Scientist: Charged side chains, greasy ones and bare backbone lie close together at this site, and any polar group a binder buries needs a partner to replace water. The target is an Actinomycetes 3-hydroxyacyl-CoA dehydrogenase, possibly just one domain, and the binder is a nanobody.

Target: MESKTMSPGEIAPTDASRELAFIAPAIIEVIEGARSVTQLGGLINEDVYQTLRRRAIEQATLRRERGLKPASYPKVTVTNIHQELQRPGLIDSIVLLRIKNRTRAMTVRLEHRIGRWLATAITVL

Starting nanobody: EVQLVESGGGLVQTGDSLRLSCAASGSTSSINQQAWFRQAPGKQRELVARVFFTDDIEYADFAKVRFTISRDTAKQTVYLQMSSLRPEDTAVYYCAVGVRYSDYWGQGTQVTVSS

Predicted structure:
């Protein structure tokens, strides 16, 4: 019997709760200007990277037009994670987050690629 | 699709160095990450090192001090420099790439470190 350590590409995992608990708050921090998108390079693909860059620039522009300063690490709490396994190595998820006194929803698609879950599509509602 | 050609394996003595190479060809423009894995007899395949499209690098704990991953994007080649080799580093070393919807793996190159 083989060791418990799984080889990437042979058996894809079915749960990404730990990754979502890290990724979802970090995405909010990027959009709010508290975190550089480059800090997510090992957690996201190129499509998500470009989406986050665009969203962060748009939000910074809106804050500047309103005379507001960027958030300095907003307090973000994950309150619920719902995962729908499409197939091993492919998950569509909904993450509920509390940001100050507001609840936000985020959808995240995850694909497992050579031993790592990556966010490959996101929507912040 | 991506094709991977590994080279640089062989038989060496404890304390020696080796440099593995992995040349990628085909549809390489969407490579998100490039990695080296190894598999010793009777063991599961394990990560050695990977580099992401952002140039961030991740090493396994056993590799952090003795191994260095690098890449030459002009040659579409990733390297693994292995130093201070030990008998426990004996394994088949596999190159792997992750692209937007698929993984690709090389056939592997044998590294054998004698006492």

Colleague: The structures are models, and every effect on binding is predicted from them rather than measured. Numbering is sequential along each chain, with no antibody scheme.

Scientist: What about Q33K+D103E? The binder's Q33 in CDR1 and D103 in CDR3 both touch the target's I114 and hydrogen-bond to its backbone, at R113 and I114 respectively.

Colleague: Predicted affinity falls sharply, and no reliable pose emerges. Longer side chains may misplace those bonds, and lysine brings positive charge toward R113.

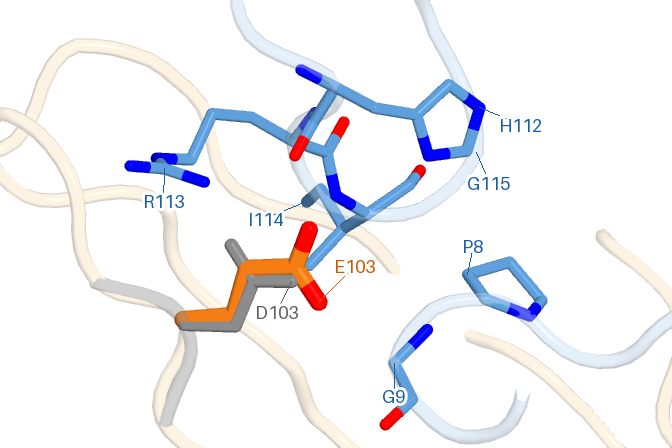
D103E overlaid on the earlier pose near target R113 and I114, with the old side chain gray, the new one orange and target residues blue. Dashes in these pictures mark polar contacts in a single prediction; some don't hold up in repeat predictions, and the text doesn't count them.

Scientist: And R50I+S102W? The binder's R50, in CDR2, bonds to the target's I114 backbone near the like-charged R116, while S102 grazes R113.

Colleague: It underperforms badly in silico, with no dependable pose. Isoleucine cannot make that hydrogen bond, and tryptophan may be too bulky.

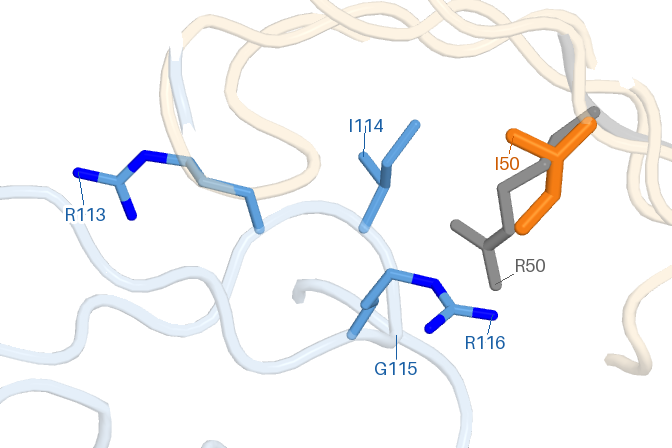
R50I overlaid on the earlier pose near target I114 and R116.

Scientist: Consider G98N+R100L+D103E, all in CDR3. G98 brushes the target's I114, R100 forms a salt bridge with its D47, and D103 lies against R113 and I114.

Colleague: Predicted affinity drops steeply. The pose shifts, and although N98 meets R113 and I114, leucine loses the salt bridge. E103 keeps the backbone bond but nears the target's E10, so the charges probably suit the site less well.

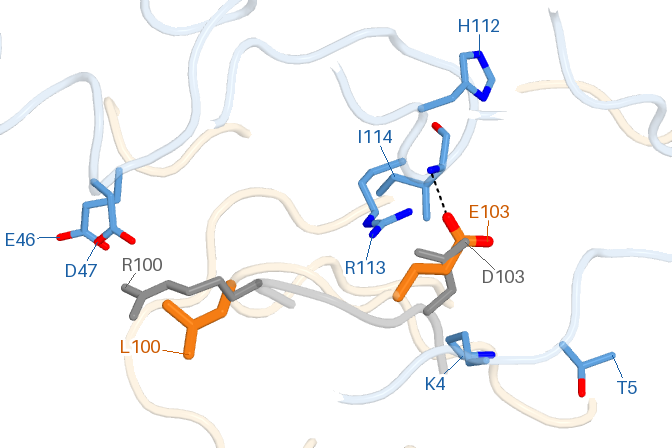
D103E and R100L with target D47, R113 and I114.

Scientist: What of G98W+D103E, changing the same two neighbours of the target's I114?

Colleague: The candidate underperforms heavily in silico and finds no convincing pose. A large ring may not fit where glycine sat, though D103E could contribute.

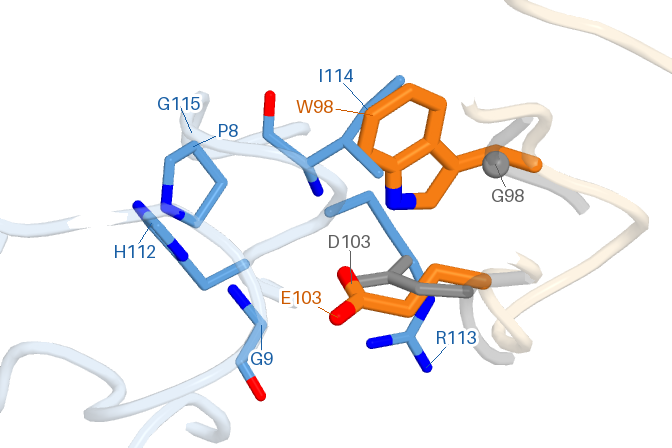
D103E and G98W overlaid on the earlier pose near target R113 and I114.

Scientist: How does I31V+D103L fare? The binder's I31, in CDR1, has no lasting contact, whereas D103 has its bond to the target backbone.

Colleague: Predicted affinity falls a long way. The nanobody docks differently, with V31 uninvolved and L103 just reaching the target's L125. Losing aspartate's polar anchor is the likelier cause.

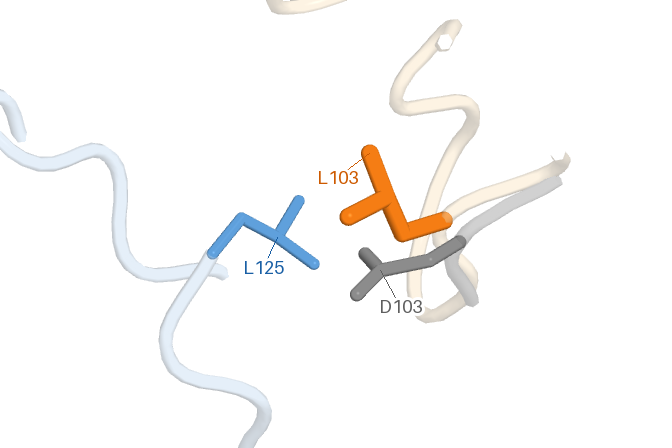
D103L near target L125, with the old binder laid onto the new pose.

Scientist: And V99L+D103N? The binder's V99 bonds through its backbone to the target's R113, which D103 also touches.

Colleague: This underperforms in silico. In a different pose, L99 loses contact and N103 rests on the target's I11. Asparagine keeps aspartate's shape, so charge may matter, but V99L confounds the comparison.

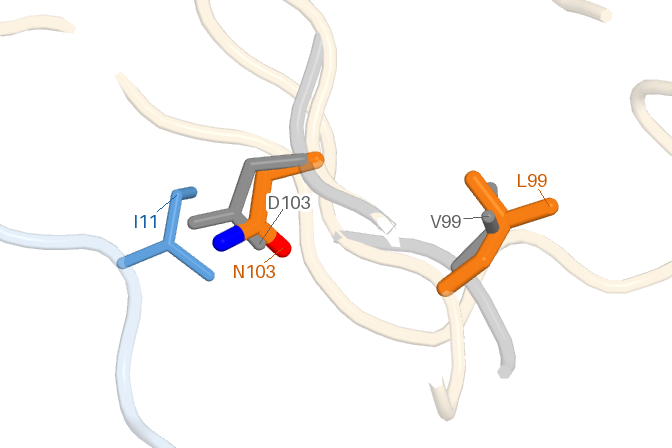
D103N and V99L near target I11, with the old binder laid onto the new pose.

Scientist: What about R50H+F52Q+G98R? R50 and G98 touch the target's I114, and F52 in CDR2 lies against its G42 and R116.

Colleague: There is a large fall in predicted affinity, and the pose is unresolved. Losing an aromatic face and adding arginine near an already basic stretch could both hurt.

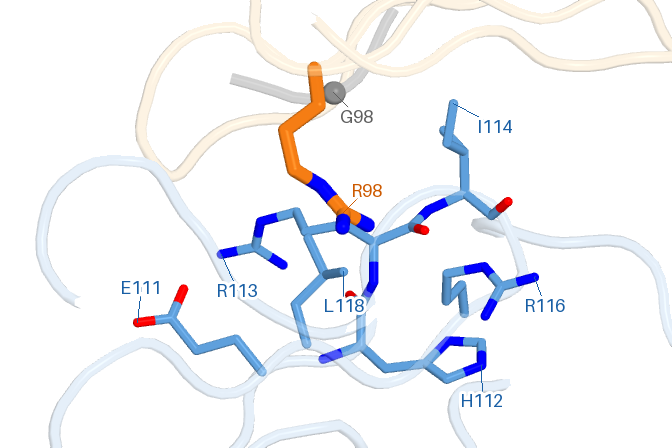
G98R overlaid on the earlier pose near target R113, I114 and R116.

Scientist: Take I31Y+D103P. I31 sits clear of the target, while D103 holds its R113 and I114.

Colleague: Predicted affinity falls. The binding mode changes, leaving Y31 without a partner and P103 against the target's L125. Proline cannot replace the carboxylate's bond and may distort CDR3.

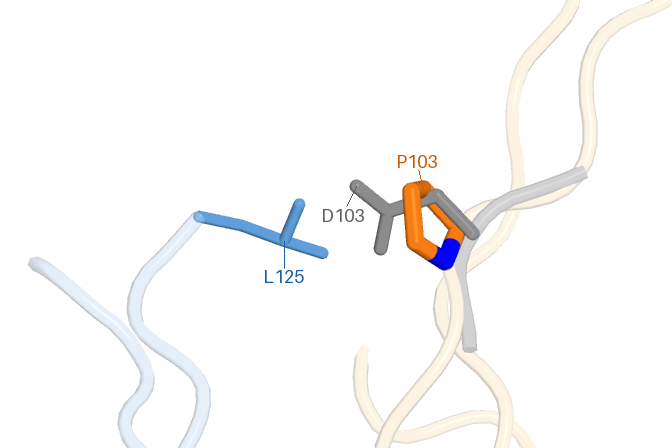
D103P near target L125, with the old binder laid onto the new pose.

Scientist: How about I31V+R50Y? Again I31 makes no contact, and R50 bonds to the target's I114 backbone beside R116.

Colleague: It outperforms the start in silico and becomes the running best. Y50 keeps the hydrogen bond and nestles against I114 and R116, while the binder's N32 gains a bond to the target's E46 backbone. Tyrosine plausibly helps by adding packing and removing repulsion. V31 touches nothing, though its share is not isolated.

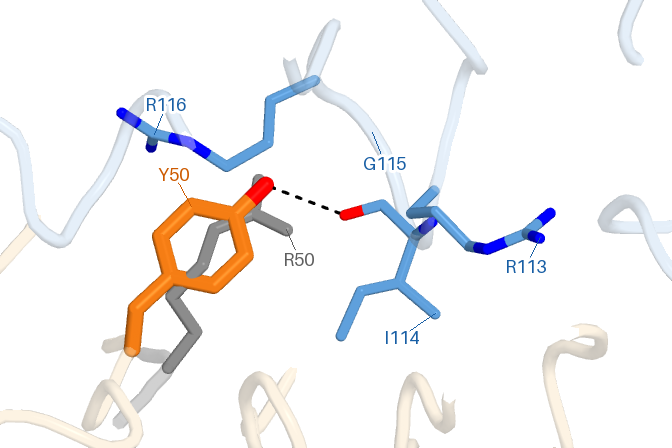
R50Y with target I114, G115 and R116.

Scientist: From there, Q34A+D56K+V99A? Q34 in CDR1 makes no steady contact, D56 in CDR2 skims the target's T38, and V99 now only grazes R113.

Colleague: Predicted affinity drops sharply. K56 bonds to the target's G41 backbone and A99 to R113, but the binder's N32 loses its contacts and Y101 its backbone bond. Those losses may outweigh the gains.

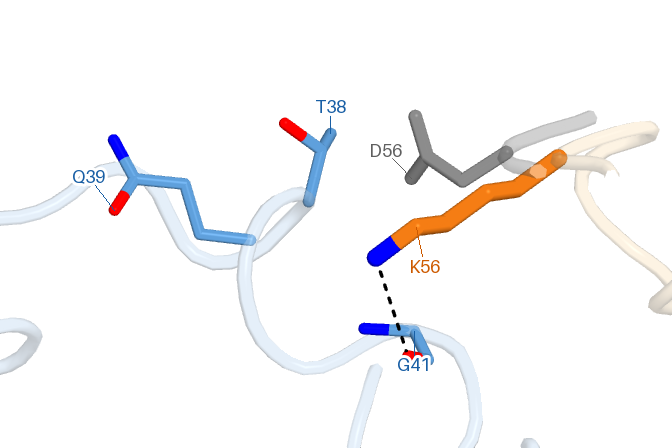
D56K with target T38, Q39 and G41.

Scientist: And Q33E+Y50F+S102T? Q33 and Y50 bond to the target backbone at R113 and I114, and S102 brushes R113.

Colleague: It greatly underperforms the running best in silico, without a trustworthy pose. Glutamate lacks glutamine's donor group and phenylalanine lacks the hydroxyl, so both bonds are probably at risk.

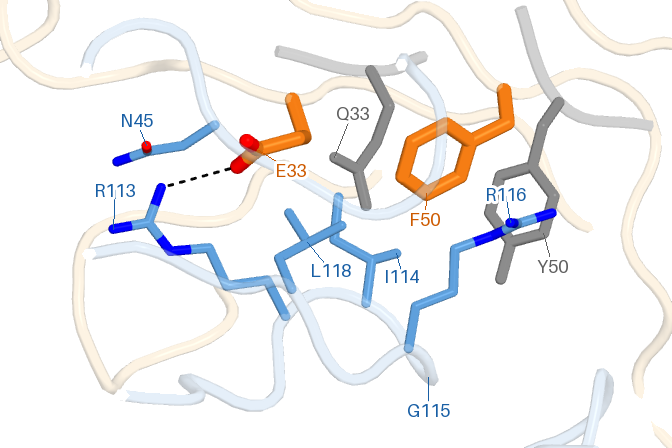
Y50F and Q33E with target R113, I114 and R116.

Scientist: What of A35L+Y50F+V97L? A35 in CDR1 and V97 in CDR3 lightly touch the target's I114, where Y50 bonds.

Colleague: Predicted affinity plunges. The nanobody relocates, putting L35 on the target's L125 and F50 on its H82 and L96, with L97 out of contact. Crowding around I114 or the missing hydroxyl could explain the move.

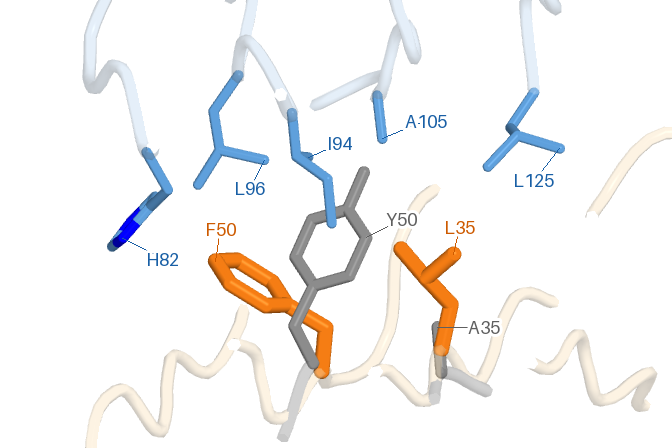
Y50F and A35L near target H82, L96 and L125, with the old binder laid onto the new pose.

Scientist: Consider D56Y+Y101F+S102D. D56 skims the target's T38, Y101 bonds through its backbone to R113, and S102 grazes that arginine.

Colleague: This underperforms by a wide margin in silico. Yet Y56 packs against the target's G41 and G42, F101 keeps the bond, and D102 still grazes R113. The contacts don't explain the loss.

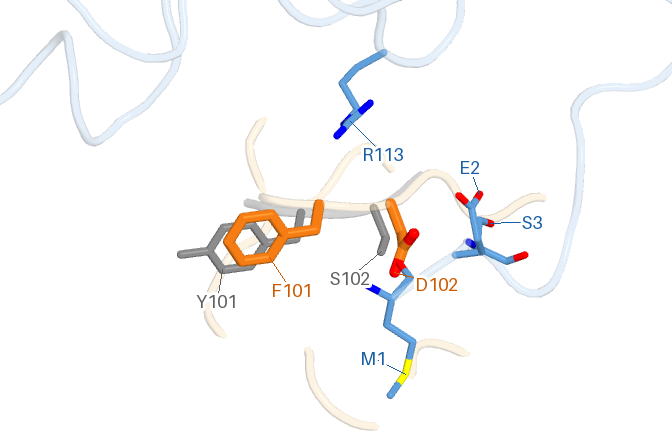
Y101F and S102D with target M1, E2, S3 and R113.

Scientist: And T28I+Y101G+S102R? T28 in CDR1 has no steady contact, while Y101 and S102 meet the target's R113 as before.

Colleague: Predicted affinity rises, making this the running best. G101 forms backbone bonds with the target's E111 and R113, and the binder's framework R45 gains a salt bridge to the target's E10. I28 stays clear and R102 only brushes R113. Glycine may let the loop fit the target strand more closely, but no mutation can be credited alone.

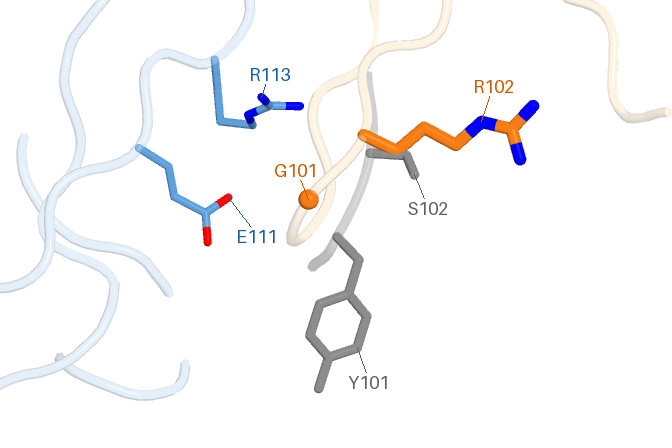
Y101G and S102R with target E111 and R113.

Scientist: How does Q33F+Y50T+R102L do? Q33 and Y50 both touch the target's I114 and bond to its backbone, and R102 skims R113.

Colleague: It underperforms severely in silico, and no clear pose forms. Phenylalanine cannot make glutamine's bond, and threonine is probably too short to stand in for tyrosine.

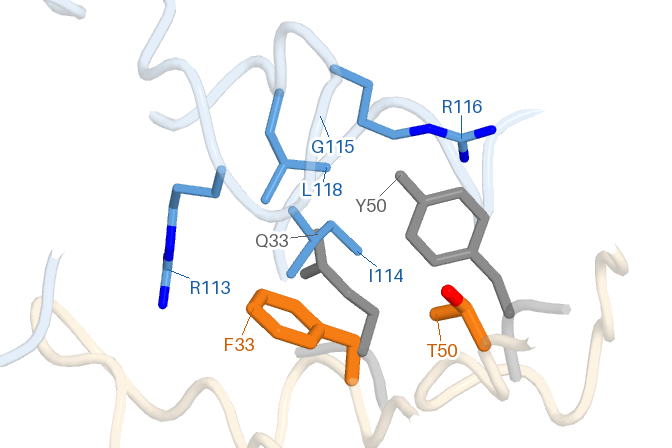
Q33F and Y50T with target R113, I114 and R116.

Scientist: What about Y50D+D56G? Y50 lies against the target's I114 and R116, and D56 brushes T38.

Colleague: Predicted affinity falls. D50 forms a salt bridge with R116 and G56 loses contact. The binder's F37, V99 and R102 gain contacts, but Q33 and G101 lose their bonds to the target backbone. The charge pair apparently cannot make up for that rearrangement and the lost ring.

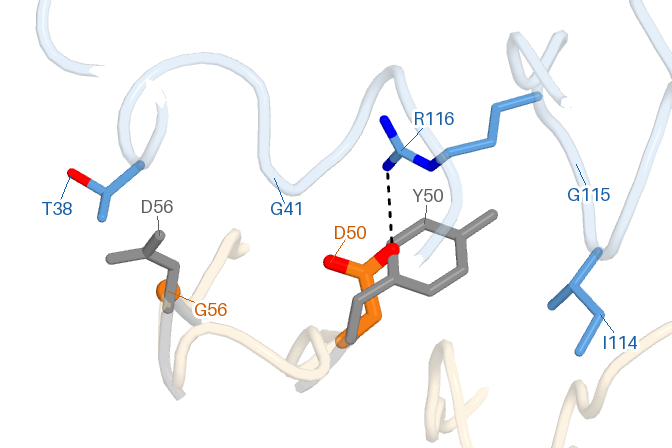
Y50D and D56G with target T38, I114 and R116.

Scientist: And F52V+V97A? F52 covers the target's G41, G42 and R116, while V97 grazes I114.

Colleague: The candidate underperforms markedly in silico, with no settled pose. Valine likely cannot span that patch, and the smaller residue at 97 may loosen the loop's base.

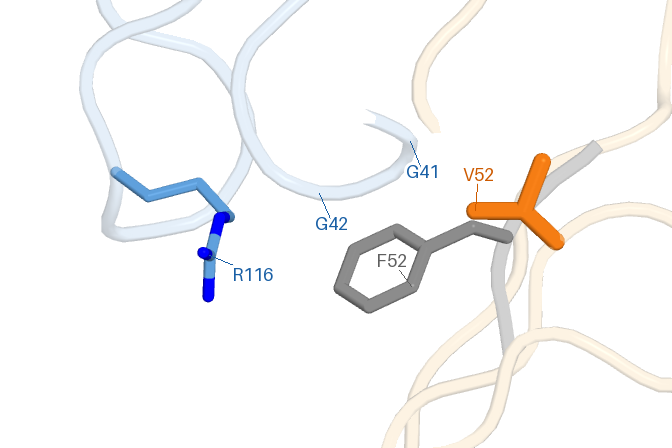
F52V overlaid on the earlier pose near target G41, G42 and R116.

Scientist: Take Y50S+E58D+R100H. Y50 bonds to the target's I114, and E58 in CDR2 and R100 form salt bridges with its R116 and D47.

Colleague: Predicted affinity falls steeply. S50 and D58 lose contact, and H100 scarcely reaches D47. The binder's N32 and Q33 lose bonds too, despite gains at F37, V99 and R102. Shorter side chains probably miss their partners, and histidine is mostly uncharged.

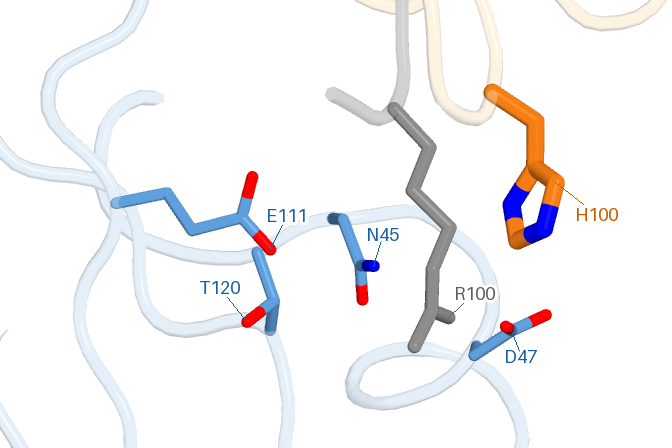
R100H with target N45, D47 and E111.

Scientist: What of F52T+F53Q? F52 covers the target's glycine pair and R116, and F53 lies across its N45, E46 and Y49.

Colleague: It underperforms drastically in silico, and the pose is uncertain. Smaller polar side chains probably cannot replace two broad aromatic faces.

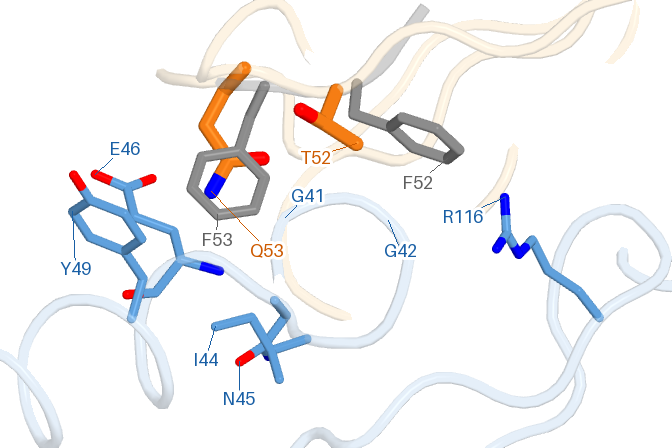
F53Q and F52T with target G42, N45, Y49 and R116.

Scientist: So which design stands best overall?

Colleague: The one carrying T28I+I31V+R50Y+Y101G+S102R. It far outperforms the start in silico, though its modelled interface is only moderately certain.

Final nanobody: EVQLVESGGGLVQTGDSLRLSCAASGSISSVNQQAWFRQAPGKQRELVAYVFFTDDIEYADFAKVRFTISRDTAKQTVYLQMSSLRPEDTAVYYCAVGVRGRDYWGQGTQVTVSS

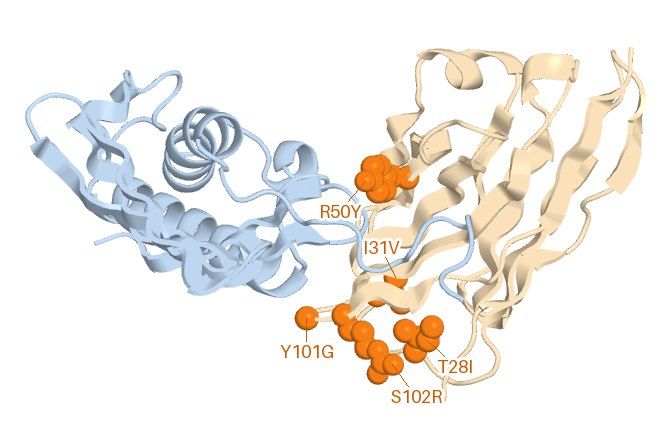
The final complex, with the target pale blue, the binder pale orange and side chains that differ from the start as orange spheres.

Scientist: What does this target want from a binder?

Colleague: The predictions favor surrounding the target's I114 while bonding to the nearby backbone. On the binder, that means glutamine at 33, tyrosine at 50 and aspartate at 103, which also pairs with the target's R113. The binder's A96 and W105 add packing, and glycine at 101 accompanies an extra backbone bond.

They also favor aromatic rings at binder positions 52 and 53, with N32 bonding to the target's E46 backbone. Long charged side chains complete the interface, with the binder's R45, E58 and R100 meeting the target's E10, R116 and D47.

Because mutations come in groups, individual blame is uncertain. Still, the predictions argue against replacing D103, removing the ring or hydroxyl at 50, shrinking the CDR2 aromatics, shortening the salt-bridge partners or adding bulk at binder positions 35 and 98.